# Shaping a nanobody against a DUF4259 protein

The surface this nanobody covers is a mostly helical patch, bordered by a short loop, on a DUF4259 domain-containing protein from Planctomycetota. All structures and outcomes here are computed, so real binding may differ.

Target: MGSWGPGIFDNDAARDHLFEVTRELADQVEQALADATALKLTGKTTTNAELAETLDAVLPNIEIICVLHESLGGGFLPEPESAAEWQSQFEQLAETSTAERRDVIRETFERLLRLAEQCWEE

Starting nanobody: EVQLVESGGGLVQAGGSLRLSCAASGFTSRNYITYWYRQAPGKEREWVAAIAYSGLTSYADSVKGRFTISRDNSKNTVYLQMNSLKPEDTAVYYCNVGLYDGKTWIDDYWGQGTQVTVSS

A model of the two together, with the target as the first chain:
Amino acid sequence: MGSWGPGIFDNDAARDHLFEVTRELADQVEQALADATALKLTGKTTTNAELAETLDAVLPNIEIICVLHESLGGGFLPEPESAAEWQSQFEQLAETSTAERRDVIRETFERLLRLAEQCWEE
Amino acid sequence: EVQLVESGGGLVQAGGSLRLSCAASGFTSRNYITYWYRQAPGKEREWVAAIAYSGLTSYADSVKGRFTISRDNSKNTVYLQMNSLKPEDTAVYYCNVGLYDGKTWIDDYWGQGTQVTVSS
Repeated sequence: MGSWGPGIFDNDAARDHLFEVTRELADQVEQALADATALKLTGKTTTNAELAETLDAVLPNIEIICVLHESLGGGFLPEPESAAEWQSQFEQLAETSTAERRDVIRETFERLLRLAEQCWEE
Repeated sequence: EVQLVESGGGLVQAGGSLRLSCAASGFTSRNYITYWYRQAPGKEREWVAAIAYSGLTSYADSVKGRFTISRDNSKNTVYLQMNSLKPEDTAVYYCNVGLYDGKTWIDDYWGQGTQVTVSS
């Protein structure tokens, strides 16, 4: 498949690039969550508060993935089960955050989950 | 095979600062955590700080607020910035890397150690 219109993303090369960009964003989320799990297994002074800085570093990746998918109709989306697991882990990490911050995090992952469910139904 | 080389140790007066480096090579995945440990004469080796590939950090209570662990992924190097040093920080400092897969630790590697001596 080559090209189907004049838009910057109306071709296979641009769509492959979008997938790779969004996949890397997702890989960073997965890596951070895997690292958090490994650090907590040390059992020492690793707390959710100490891990909260990870939320600030990778949580925007979720928003970016959602925005790009909604705007361009493509890119990588996780399976719904993975999105739900990411949500569970991020909500646990945010337990000491403000209620307002926790609501934003929940809403962000609910948005991702809706997109993922739509994608995997189609 | 993972290889680790520490540097930056030395003699410093109380209240001073040092920066330790741990240069690493041989990684085949991003699933690893780098640790600093230290061992004073006659004492058990104790954990000081940790940093994961993703940048997540953790610190022992005795060094929180004084020590900062960081990494430069382009150089495969981890640093330990030690500020407000106290005589009780005197020890051999070791870099250690633990490799993991999922929830399982696969292997670990140790550096040779670098001496830090804090005089009063």

Numbering is sequential along each chain, not by an antibody scheme. At the start, the binder's CDR1 and CDR3 lie along the target helix from Gln31 to Thr42. CDR2 reaches from target Asp35 to the loop at Thr45 and Thr46 and the helix beyond. Each step alters the best design so far.

## Step 1

What does A52T do in CDR2?

Result: The design ranks better, and the change is kept. Binder Ala52 only rests against target Asp35. Threonine keeps that contact, hydrogen-bonds to Asp35 and reaches target Leu39, while the backbone of binder Tyr53 also bonds to Asp35. A small hydroxyl donor probably suits this carboxylate.

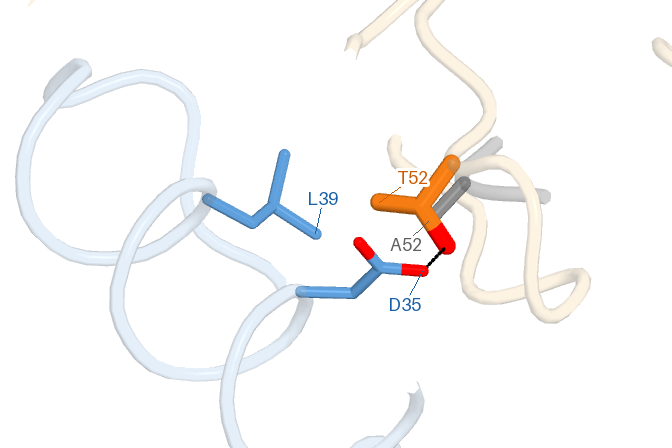
A52T beside target Asp35 and Leu39, with the old side chain gray, the new one orange and target residues blue. These views use one predicted model apiece and draw its polar contacts as dashes; only those that persist from model to model count as bonds in the text.

## Step 2

How does I33L/S54R/L56N fare across CDR1 and CDR2?

Result: It scores far below the best design so far, with no reliable binding pose. Beforehand, binder Ile33 sits against target Ala38 and Leu39, Ser54 hydrogen-bonds to Asp35, and Leu56 fills a largely nonpolar patch around Ala36, Leu39 and Leu51. Lost bonding or packing could be responsible, but this step cannot separate the three changes.

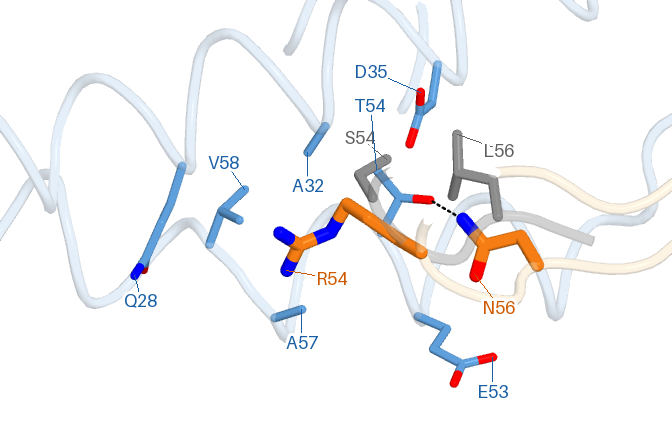
S54R/L56N near target Ala32, Asp35 and Thr54.

## Step 3

What happens with T57K in CDR2?

Result: This is a better predicted binder, and Lys57 carries forward. Binder Thr57 only grazes target Leu39 and Thr46. Lysine forms a salt bridge with target Glu50, and its backbone hydrogen-bonds to Thr46. Its length and positive charge seem well matched to this acidic spot.

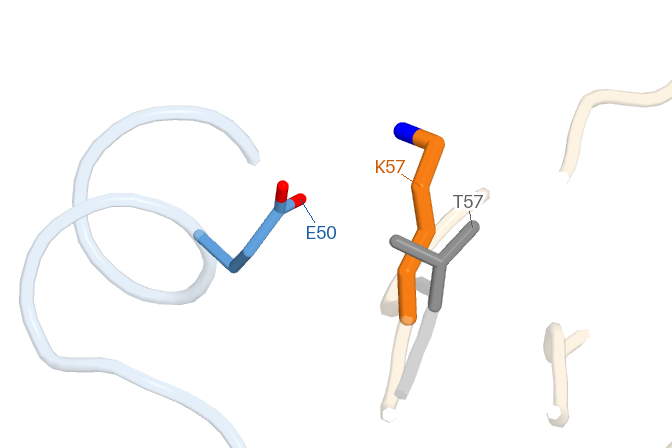
T57K beside target Glu50.

## Step 4

How does the neighboring CDR2 position respond to S58W?

Result: The calculation strongly disfavors it. Binder Ser58 touches target Lys44 and hydrogen-bonds to the Thr45 backbone. Tryptophan loses that bond and lies against target Leu39, Thr42 and Lys44, while binder Ile33, Tyr35 and Leu56 each lose a contact. The large ring probably crowds its neighbors.

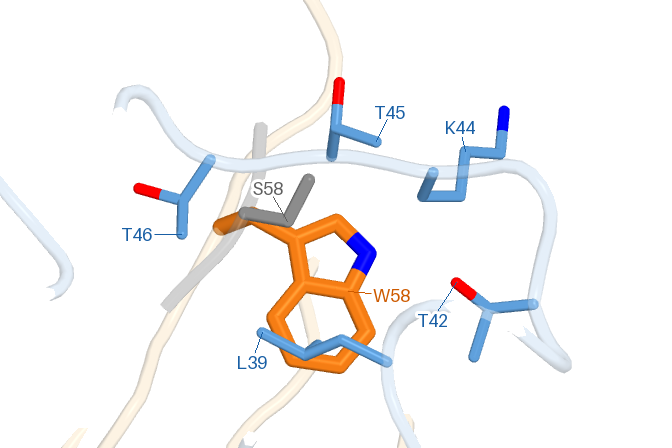
S58W among target Leu39, Thr42, Lys44, Thr45 and Thr46.

## Step 5

What is the effect of Y100F in CDR3?

Result: The ranking is about the same, so Tyr100 stays. Binder Tyr100 hydrogen-bonds to target Gln31 and Asp35 and rests on Ala34 and Ala38. Phenylalanine keeps only the alanine contacts, suggesting that the hydroxyl adds little here.

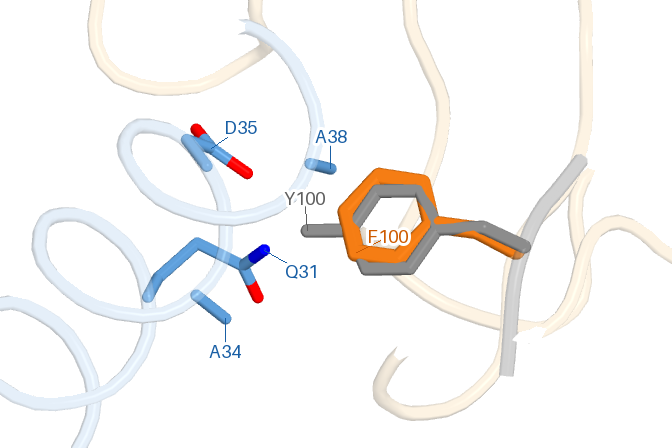
Y100F beside target Gln31, Ala34, Asp35 and Ala38.

## Step 6

What follows from T52M in CDR2?

Result: The design ranks far worse and has no dependable pose. Methionine cannot reproduce the hydrogen bond from binder Thr52 to target Asp35. The starting alanine lacks that bond too yet holds a pose, so methionine's length is a likely additional problem.

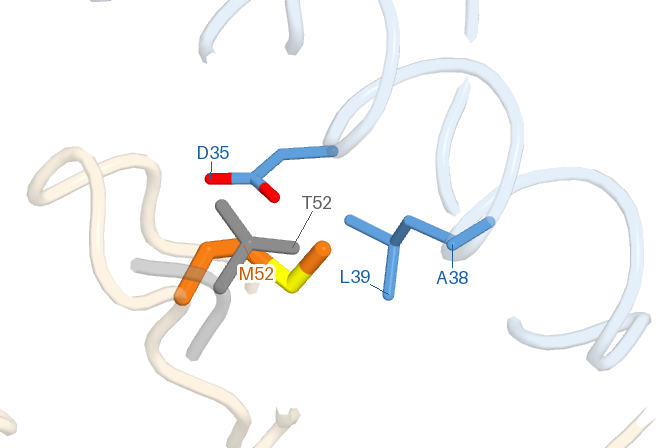
T52M near target Asp35, Ala38 and Leu39.

## Step 7

How does R30E/S58Q/Y100V, one change per CDR, compare?

Result: It is a much poorer predicted binder, and its placement is uncertain. The changes reverse the charge of binder Arg30, which pairs with target Glu24, enlarge Ser58 beside the target loop, and remove the Tyr100 ring from Ala34 and Ala38. Any of these could contribute.

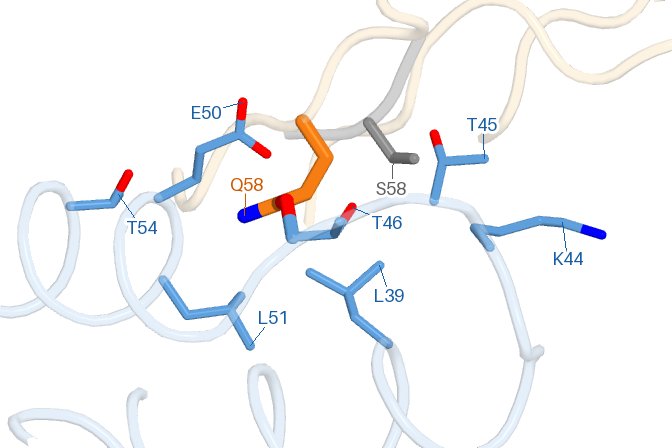
S58Q near target Leu39, Lys44, Thr45 and Thr46.

## Step 8

What does S54G do in CDR2?

Result: This change is expected to hurt greatly, and no reliable pose emerges. Binder Ser54 touches target Ala32 and hydrogen-bonds to Asp35 through both backbone and side chain. Glycine removes the hydroxyl and may also loosen the loop.

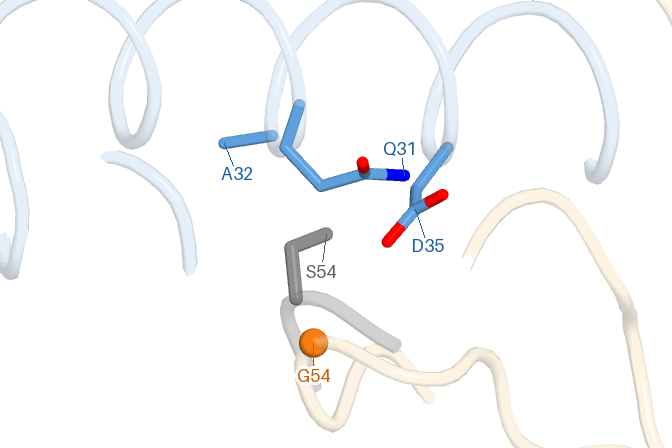
S54G beside target Gln31, Ala32 and Asp35.

## Step 9

What about S54R alone?

Result: It scores far below the serine version, again without a trustworthy pose. Arginine could in principle pair with target Asp35, but probably cannot fit so close to the helix. This change alone suffices for a drop like that in step 2, leaving the other two changes there unresolved.

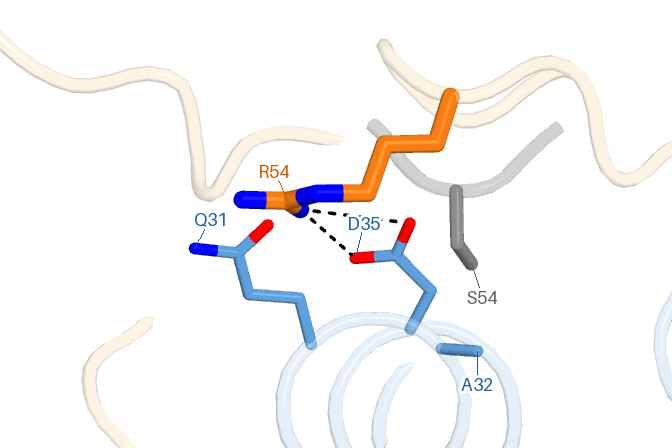
S54R beside target Gln31, Ala32 and Asp35.

## Step 10

How does Y59H fare at the end of CDR2?

Result: The two designs score about level, and Tyr59 remains. Binder Tyr59 only brushes target Thr45 and Glu50, and histidine makes no consistent contact. There appears to be little to lose at this edge.

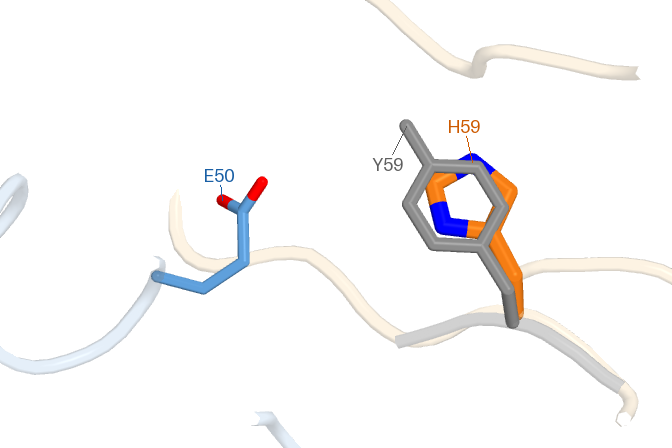
Y59H near target Glu50.

## Step 11

What happens with S54L in CDR2?

Result: Leucine is heavily disfavored, and the binder cannot be placed with confidence. It replaces the hydroxyl that bonds to target Asp35 with nonpolar bulk. Together with glycine and arginine, this suggests the position needs both small size and a hydrogen-bond donor.

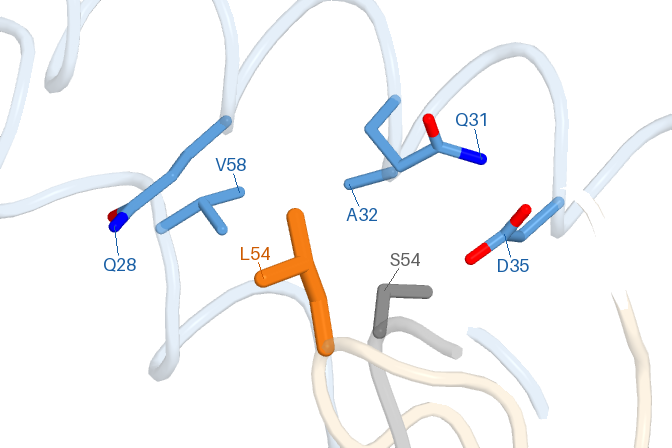
S54L near target Gln28, Gln31, Ala32 and Asp35.

## Step 12

How does CDR2 respond to Y53R?

Result: The design ranks much worse. Binder Tyr53 lies against target Gln31 and bonds to Asp35 through its backbone, whereas arginine scarcely reaches either. Binder Arg30 also loses its salt bridge to target Glu24. The ring may help seat CDR1 and CDR2 together.

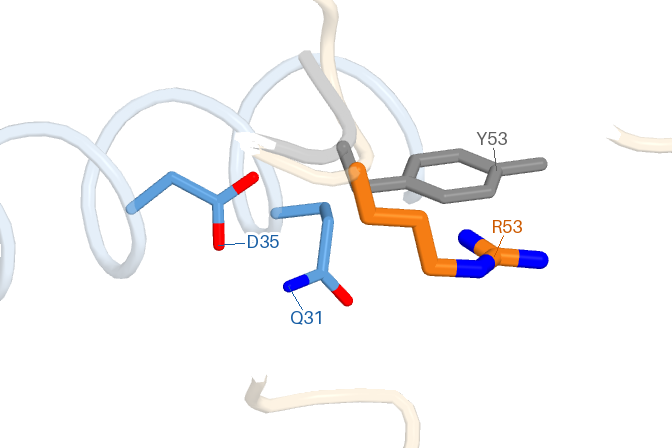
Y53R beside target Gln31 and Asp35.

## Step 13

What does G55R/L56F/S58A do in CDR2?

Result: The combination scores above the best design so far, and all three changes are kept. Binder Gly55 hardly meets target Thr54, while Arg55 bonds to it through the backbone. Phe56 keeps leucine's contacts with target Ala36 and Leu51, trading Leu39 and Thr46 for Ala32, Asp35 and Thr54. Ala58 still touches target Lys44 but loses the Thr45 bond, and binder Ser54 gains a bond to the Ala32 backbone. Broader packing may help, though no single change can be credited.

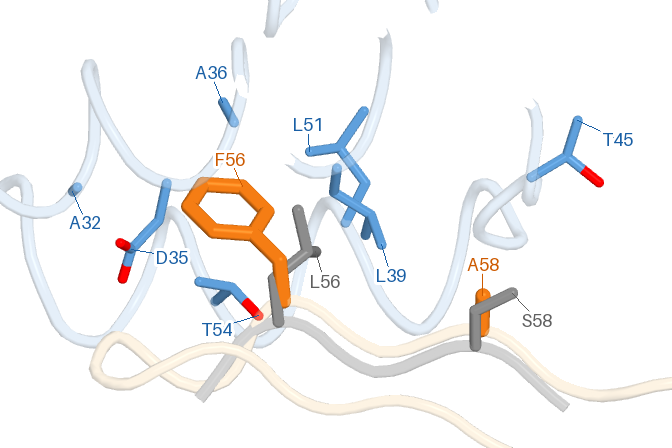
L56F/S58A among target Ala32, Asp35, Ala36, Thr45, Leu51 and Thr54.

## Step 14

How does S54A/F56Y/K57Y compare in the same loop?

Result: The calculation puts it far below the step 13 design. Binder Ala54 loses serine's side-chain bond to target Asp35 and the bond to Ala32. Tyr56 gains target Leu55 but leaves Ala36 and Leu51, and Tyr57 gives up Thr46 and Glu50. These losses plausibly add up, but their shares are unknown.

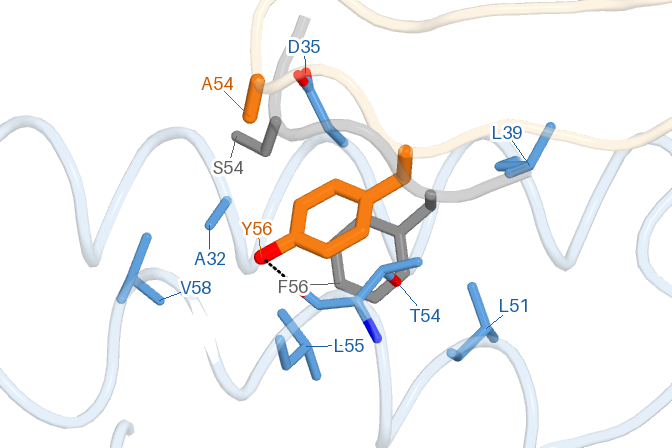
S54A/F56Y near target Ala32, Asp35, Leu51, Thr54 and Leu55.

## Step 15

What does T52A do in the current CDR2?

Result: Alanine gives a poorer predicted binder, so Thr52 stays. It still touches target Asp35 but cannot hydrogen-bond to it, and binder Ser54 loses its bond to target Ala32. As in step 1, the hydroxyl appears useful.

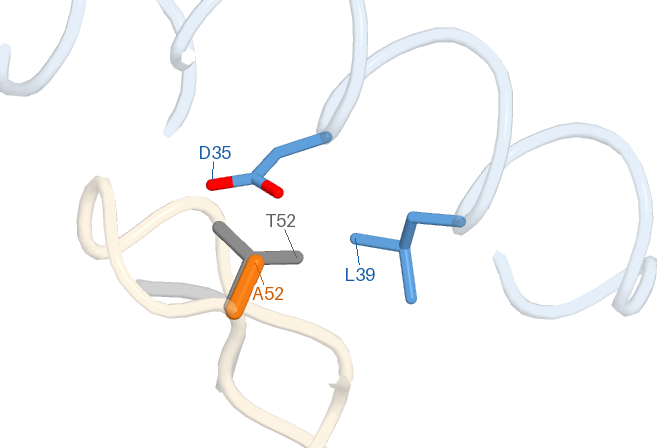
T52A beside target Asp35 and Leu39.

## What the predictions favor

The best design overall, from step 13, carries A52T/G55R/L56F/T57K/S58A. It ranks far better than the start and has a confidently predicted interface.

Final nanobody: EVQLVESGGGLVQAGGSLRLSCAASGFTSRNYITYWYRQAPGKEREWVAAITYSRFKAYADSVKGRFTISRDNSKNTVYLQMNSLKPEDTAVYYCNVGLYDGKTWIDDYWGQGTQVTVSS

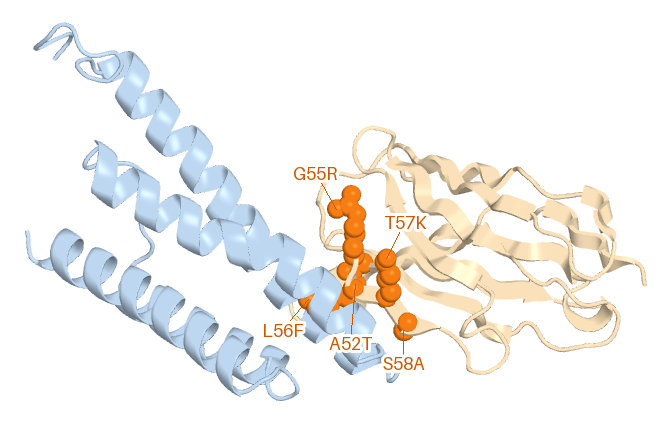
The final complex, with the target pale blue, the binder pale orange and side chains that differ from the start as orange spheres.

The predictions favor small hydroxyl side chains around target Asp35, supplied by binder Thr52 and Ser54, with the Tyr53 ring against target Gln31. They also favor lysine at binder position 57, facing target Glu50.

The best design places binder Phe56 between the target helices, Arg55 by target Thr54 and a small residue at 58 beside target Lys44, though Phe56, Arg55 and Ala58 appear only as a set. Binder Arg30 pairs with target Glu24, and Ile33 covers Ala38 and Leu39, but neither is tested alone. Tyrosine and phenylalanine serve about equally at binder position 100, as do tyrosine and histidine at 59.

In the binder, the predictions argue against bulk at 52, 54 and 58, glycine at 54 and arginine at 53.